The starting design was a nanobody (VHH) that lay against a mostly helical face of its target, a STAS domain-containing protein from Nitrosomonadales.

Target sequence: MTQIISEGQRWQVQGDMTMPQVNKLLAQSQALPMADRLEVDLSAVSDVDTATISVLFEWLRRAQDQKCELKFIHFPKNLTSLTTLYGVLDLIPHVAA

Starting nanobody: QVQLVESGGGPVEAGGSLRLSCAASGRTSSINAMAWFRQAPGKEREFLSVLLRRVIIDSIADSVKGRFTMSRDPAKITVYLQMNGLKPEDTAVYYCAAGRVTEFSGLFRAEGYDDWGQGTQVTVSS

In silico complex, binder last:
């Protein structure tokens, strides 16, 4: 089941981040506050597609608007490959898995 | 430098639709992003959408969520903004912008873009 577990300044994303899950993920994240810092833990993410990239950029846009320092941690290899293919990995603040 | 030519603006009734277009010419190999912004009177330019390399990112701000969709012409360096369900609050000058965006901080802000079109006025009557 795809969901976000929030604890303080960390979100853990669990499950698929593919197109069928985008509206659920965005709706769940809109209910969660961003503080001055946020780590988004991707260690429990299983499947990704190009919709995943849109979700990452939306969270980054929101963090910029709210002056939150956001980074993705445990960035999985399948997402690294996908973002490299589309030429956007360098724009995503992340720590590899 | 990249030259940007916008078209498709004008008056429209509330609830209506418009499709804006922006054609790029010149040194287009120097850019990696083309974006749509708008500026209502007395406000700062508001990000609407961007084509960054091959990825389109539309704004999901409540004010525009689900109503504005960017697309591209696969044969030309031309982007479009499809605007549906227009409201009087959408009245603004709509701008096309292009640049070589190398940092995330500049992607959603006007300061990240080097070249701008003249703007096209969209006026939504109630």
């Amino acid at each position: 089941m795809t969901q976000i577990i929030s604890e303080g300044q960390r979100w853990q994303v669990q499950g698929d981040m593919t197109m069928p899950q985008v509206n659920k993920l965005l709706a769940q994240s809109q209910a969660l506050p961003m503080a001055d810092r946020l780590e988004v833990d991707l260690s429990a993410v299983s499947d990704v597609d190009t919709a995943t990239i849109s979700v990452l950029f939306e969270w980054l846009r929101r963090a910029q608007d709210q002056k939150c320092e956001l980074k993705f941690i445990h960035f999985p290899k399948n997402l690294t490959s996908l973002t490299t293919l589309y030429g956007v990995l360098d724009l995503i603040p992340h720590v590899a898995a | 430098q990249v030259q940007l030519v916008e078209s498709g603006g004008g008056p429209v009734e509330a609830g209506g639709s418009l499709r804006l277009s922006c054609a790029a010419s010149g040194r287009t190999s120097s850019i990696n992003a083309m974006a749509w912004f708008r500026q209502a009177p007395g406000k700062e330019r508001e990000f609407l959408s961007v084509l960054l390399r091959r990825v389109i990112i539309d704004s999901i701000a409540d004010s525009v969520k689900g109503r504005f969709t960017m697309s591209r012409d696969p044969a030309k360096i031309t982007v479009y903004l499809q605007m549906n369900g227009l409201k009087p609050e959408d009245t603004a000058v709509y701008y096309c912008a292009a640049g070589r965006v190398t940092e995330f901080s500049g992607l959603f802000r006007a300061e990240g873009y080097d070249d701008w079109g003249q703007g096209t006025q969209v006026t939504v009557s109630s």

All structures and binding effects described here were predicted by computation, and none was measured. Residues are numbered sequentially along each chain, without an antibody numbering scheme.

In the binder's CDR2, L52 rested on target V88 and L91, R53 on G87, R54 on Y86, V55 on I53 and Y86, and I57 on F57. From CDR3, F104 covered target F57, L60, R61 and Q64, while L107 met F57, F108 met R61, and S105 and R109 reached Q64. Framework residue I60 touched target E58.

The first step, L52Y, seemed in the prediction to hurt binding badly. Leucine had fitted against the aliphatic target pair V88 and L91, whereas the tyrosine variant could not be placed reliably. The ring may have been too bulky.

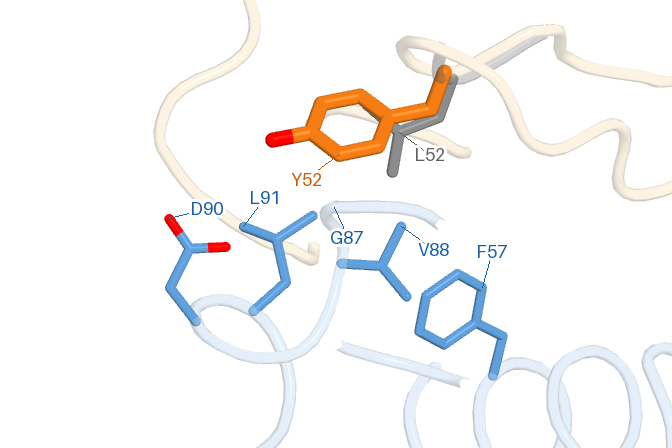
L52Y near target V88 and L91, with the old side chain gray, the new one orange and target residues blue. The close-ups each come from a single predicted structure, whose polar contacts are dashed; the discussion ignores those that don't recur across predictions.

Put simply, L52R was predicted to make the binder stick far less tightly. No dependable binding arrangement emerged, plausibly because a long, charged side chain was a poor partner for the same hydrophobic pair.

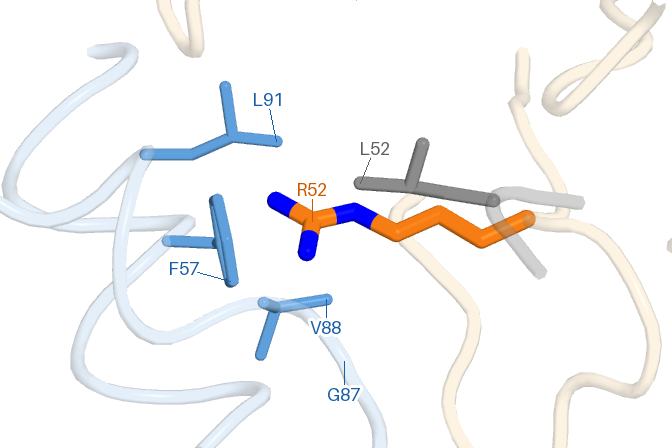
L52R near target V88 and L91, with the variant laid onto the earlier pose.

The V55F variant was expected to gain a great deal of affinity. Phenylalanine kept valine's contacts with target I53 and Y86 and extended to F57 and V88, suggesting that it filled a hydrophobic space valine had only partly occupied. This variant became the current lead.

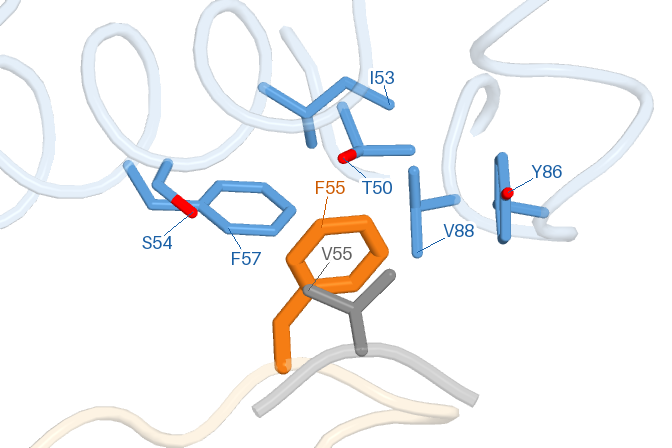
V55F among target I53, F57, Y86 and V88.

Against the current lead, L52N lost heavily on predicted affinity. Leucine by then touched target F57 as well as V88 and L91, and the variant had no trustworthy placement. Since asparagine is close to leucine in size, polarity was the likely problem.

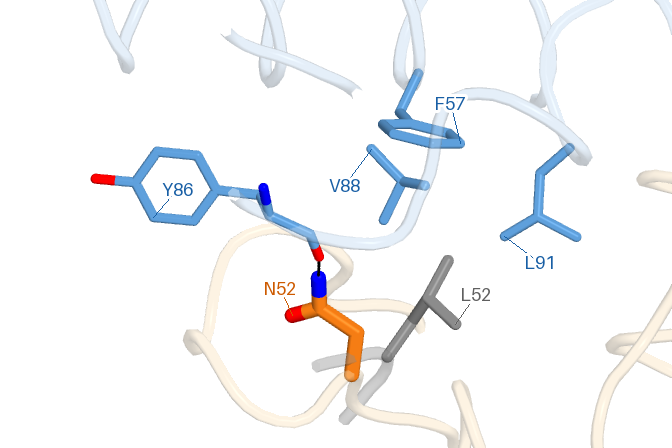
L52N beside target F57, V88 and L91.

The next substitution modeled was R53G, and it appeared to impair binding. Arginine had leaned on target V88, while glycine made no lasting contact and may have loosened the loop. A new backbone hydrogen bond from binder D58 to target R61 did not compensate.

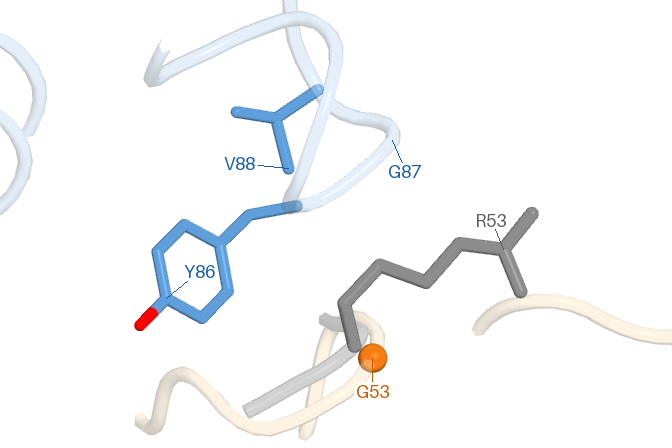
R53G next to target Y86, G87 and V88.

At the same position, R53S seemed to help predicted binding. Serine exchanged the contact with target V88 for a hydrogen bond to the backbone of target Y86. Because glycine had fared poorly, the benefit probably came from the small polar side chain and not merely from removing arginine. R53S joined V55F in the current lead.

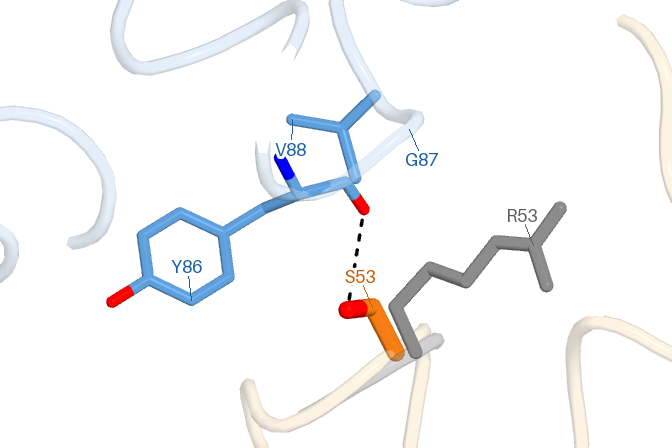
R53S alongside target Y86, G87 and V88.

In plain terms, L52W made the modeled binder hold much less tightly. Tryptophan retained target F57 but gave up V88 and L91, and the nanobody shifted, pulling its I57 away from target F57 and R61. The site appeared unable to accommodate a large ring.

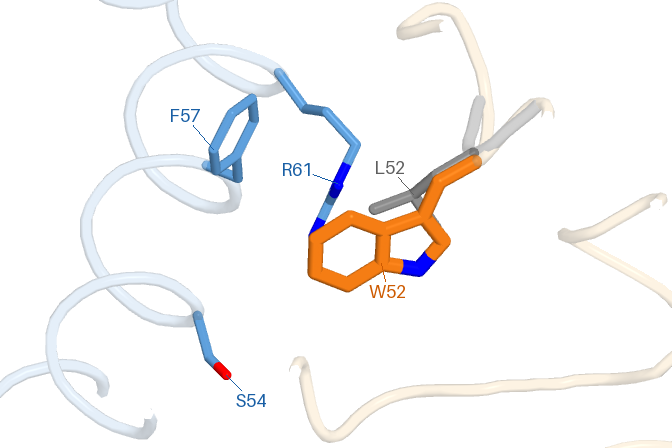
L52W near target S54, F57 and R61, with the old binder laid onto the new pose.

The F108D variant was computed to lose much of its affinity. Aspartate formed a hydrogen bond to target Q64, where the ring had packed, and neighboring binder L107 parted from target L91. The polar bond apparently could not repay the loss of a broad nonpolar surface and the cost of desolvating a charge.

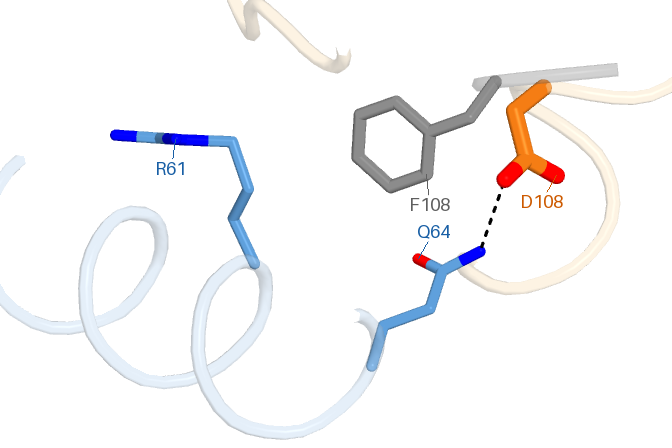
F108D with target R61 and Q64.

Compared with the current lead, F104Y won on predicted affinity. Phenylalanine had lain on target F57, L60 and R61, whereas tyrosine settled against L60 and P93. In CDR2, R54 gained a hydrogen bond to the backbone of target L85, and S53 switched its bond from target Y86 to G87. The new hydroxyl had no evident bonding partner, so the gain may have reflected better overall seating. F104Y was carried forward.

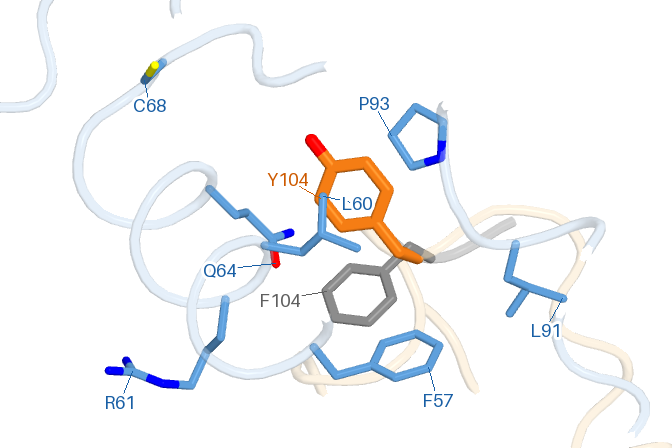
F104Y among target F57, L60, R61 and P93.

When F55N was modeled, it appeared to impair binding severely. The ring had spanned target T50, I53, S54 and Y86, but asparagine held none of them. The binder moved and its S53 lost hold of target G87, which suggested that the ring helped anchor CDR2.

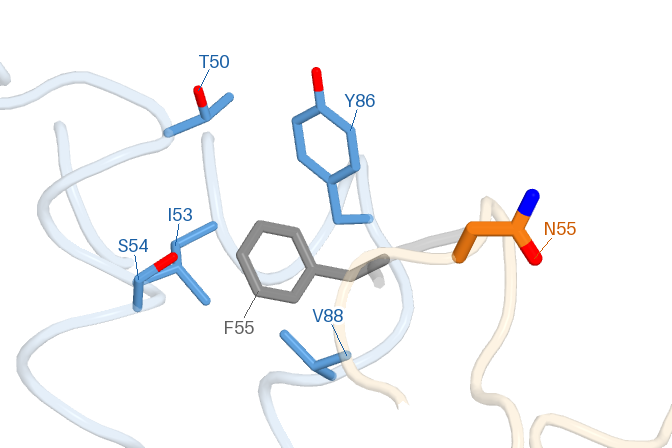
F55N near target T50, I53, S54 and Y86.

The prediction for L52I was that it helped binding. Isoleucine kept target V88 and L91 but released F57, which binder F55 now touched. Branching closer to the backbone may have let the two side chains share this hydrophobic patch more comfortably. L52I entered the current lead.

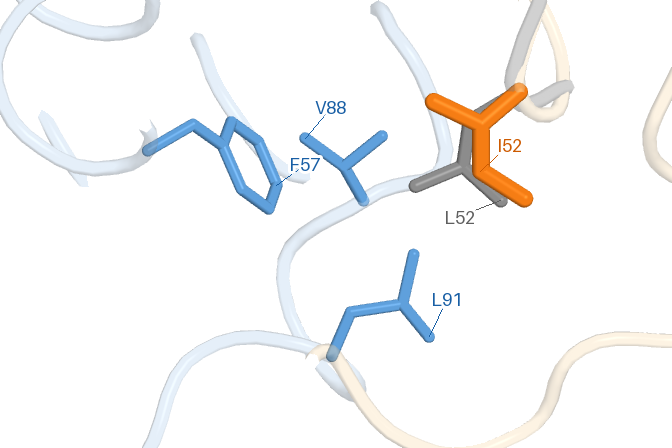
L52I against target F57, V88 and L91.

Simply stated, Y104G was expected to loosen the binder's grip. Packing against target L60 and P93 vanished, although glycine formed a main-chain hydrogen bond with the backbone of target L91. That bond seemed an incomplete replacement for the ring.

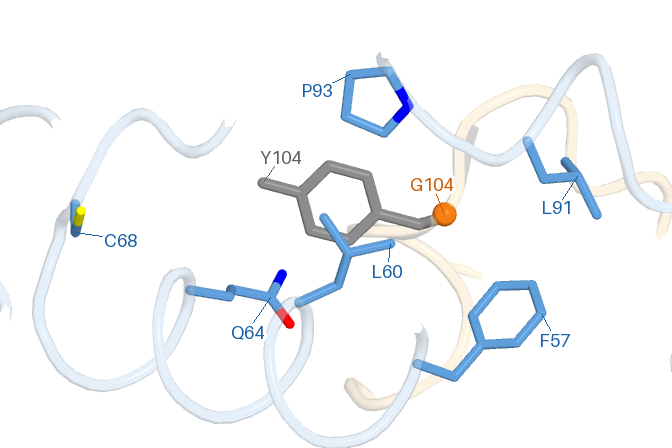
Y104G near target L60, L91 and P93.

The F55V variant, a return to the starting residue, was predicted to lose affinity. Valine retained target I53 and Y86 and picked up V88, but fell short of S54 and F57. The penalty was milder than with asparagine, consistent with a small hydrophobic group doing part of the ring's work.

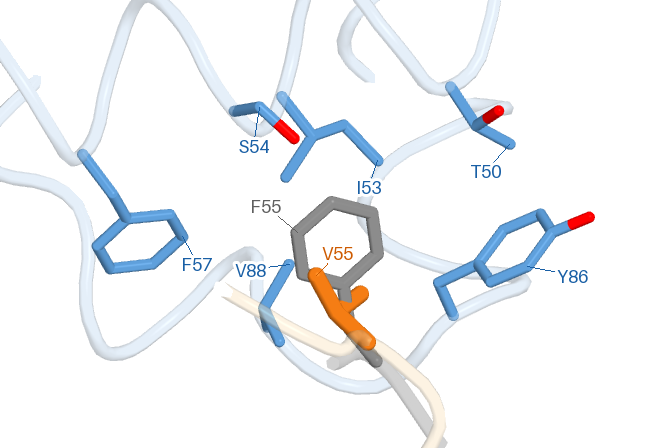
F55V among target I53, S54, F57, Y86 and V88.

Set against the current lead, L107W lost by a wide margin on computed affinity. Tryptophan kept leucine's contact with target F57 and added L91, yet binder I52 lost target V88, binder F108 lost target F57, and binder R54 lost its main-chain bond with target Y86. The added bulk probably disturbed the surrounding fit.

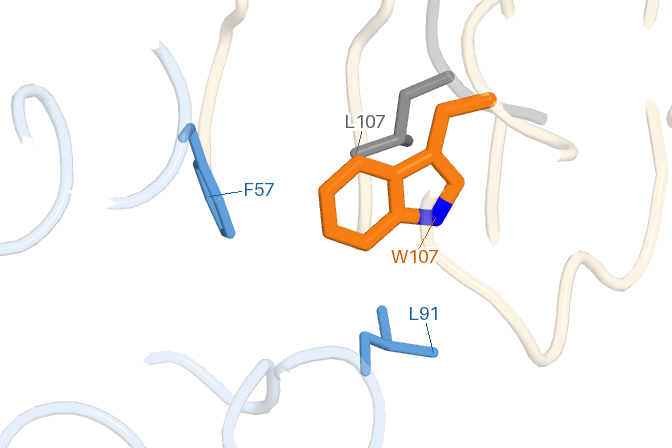
L107W beside target F57 and L91.

Modeled in the following step was R54G, which appeared to weaken binding greatly. Arginine had packed against target Y86 and hydrogen-bonded to the backbones of target L85 and Y86. Glycine sustained none of this, not even the main-chain bond, perhaps because the loop became too flexible.

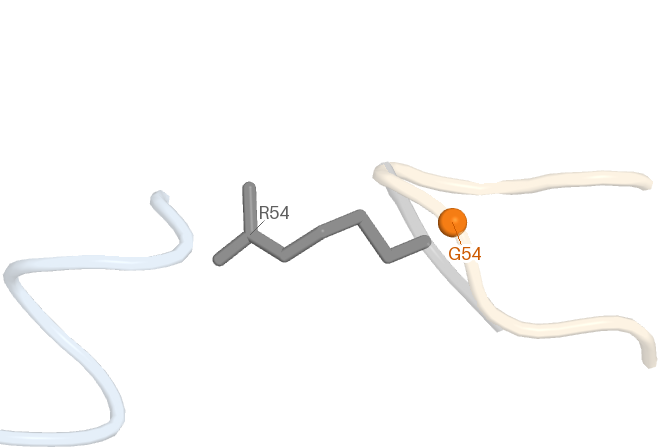
R54G with the old binder laid onto the new pose and no target residue close enough to draw.

R109K seemed, by prediction, to hurt binding sharply. Arginine had rested on target Q64 and formed a salt bridge with D65, while lysine found no stable partner. Positive charge alone was apparently insufficient without the reach and flat, multidentate shape of the guanidinium group.

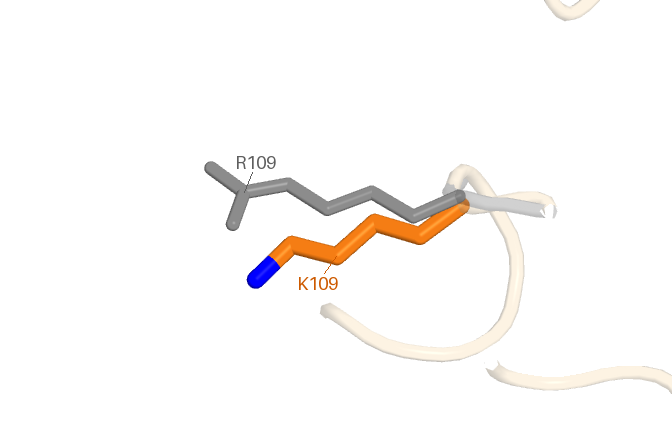
R109K with the old binder superimposed on the new pose and no target residue within drawing range.

In short, F55T was predicted to make the binder stick far more weakly. Threonine lost the ring's contacts with target I53, S54, F57 and Y86, and the nanobody shifted, lifting its I52 off target V88 and L91. Threonine resembles valine in shape, so its larger penalty pointed to polarity.

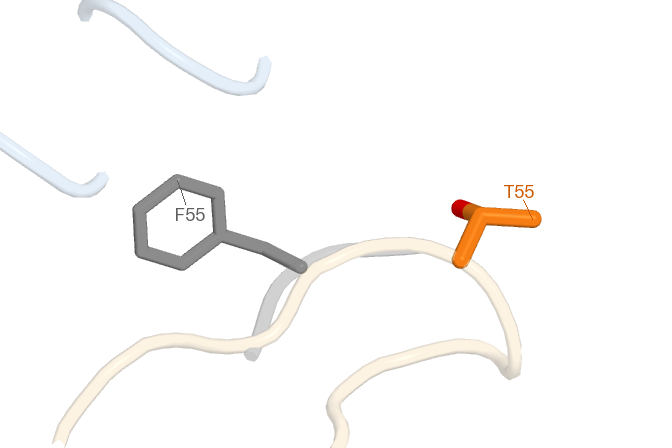
F55T with the old binder laid onto the new pose and no target residue near enough to show.

The Y104R variant was expected to give up affinity. Arginine preserved the contacts with target L60 and P93 and added L91, but binder R109 lost its salt bridge to target D65. A flexible, charged chain probably suited this nonpolar surface less well than a ring.

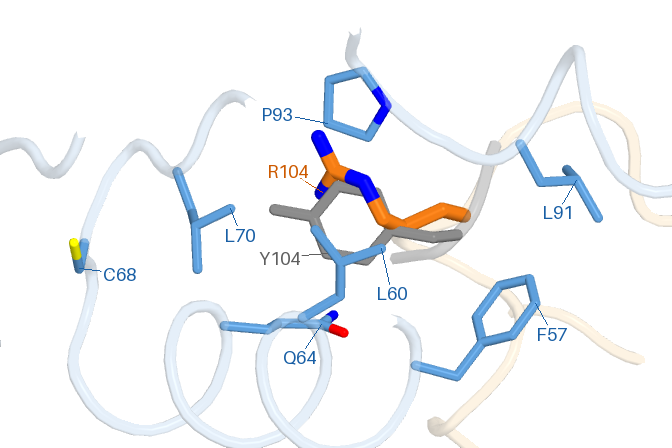
Y104R beside target L60, L91 and P93.

Relative to the current lead, L107V fell far behind on modeled affinity. Valine no longer held target F57, and binder I52 slipped from target V88. Taken with the tryptophan result, this suggested a narrow tolerance for side-chain size.

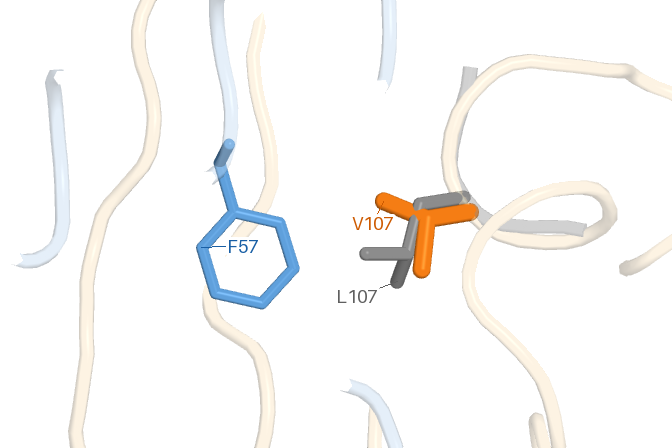
L107V near target F57.

The best design overall carried L52I/R53S/V55F/F104Y. It was predicted to bind far better than the starting nanobody, and its interface was modeled with confidence.

Final nanobody: QVQLVESGGGPVEAGGSLRLSCAASGRTSSINAMAWFRQAPGKEREFLSVLISRFIIDSIADSVKGRFTMSRDPAKITVYLQMNGLKPEDTAVYYCAAGRVTEYSGLFRAEGYDDWGQGTQVTVSS

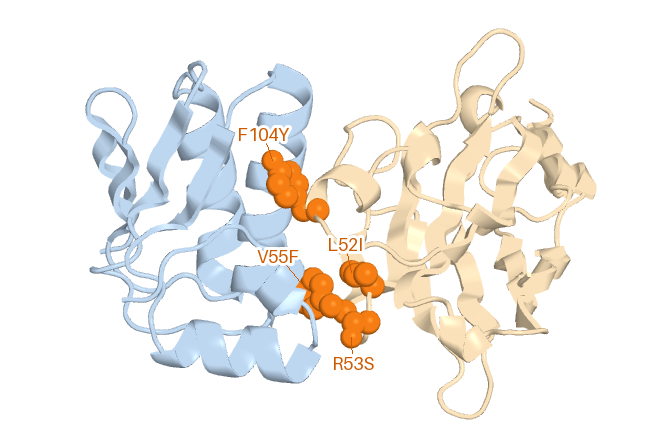
The whole final complex, with the target pale blue, the binder pale orange and the side chains of L52I/R53S/V55F/F104Y as orange spheres.

Above all, the predictions favored closely fitted nonpolar side chains over the target patch formed by I53, F57, Y86, V88 and L91. Binder position 55 did best with phenylalanine, position 52 with isoleucine ahead of leucine, and position 107 with leucine. Polar residues at 52 or 55, large rings at 52 or 107, and a shorter chain at 107 were all strongly disfavored.

Around that core, the predictions favored serine at binder position 53 and arginine at 54, hydrogen-bonding to the target backbone near Y86. In CDR3 they preferred tyrosine at 104 against target L60 and P93, phenylalanine over aspartate at 108 beside target F57 and R61, and arginine over lysine at 109 for the salt bridge with target D65. Glycine at binder positions 53, 54 and 104 was best avoided, as was arginine at 104.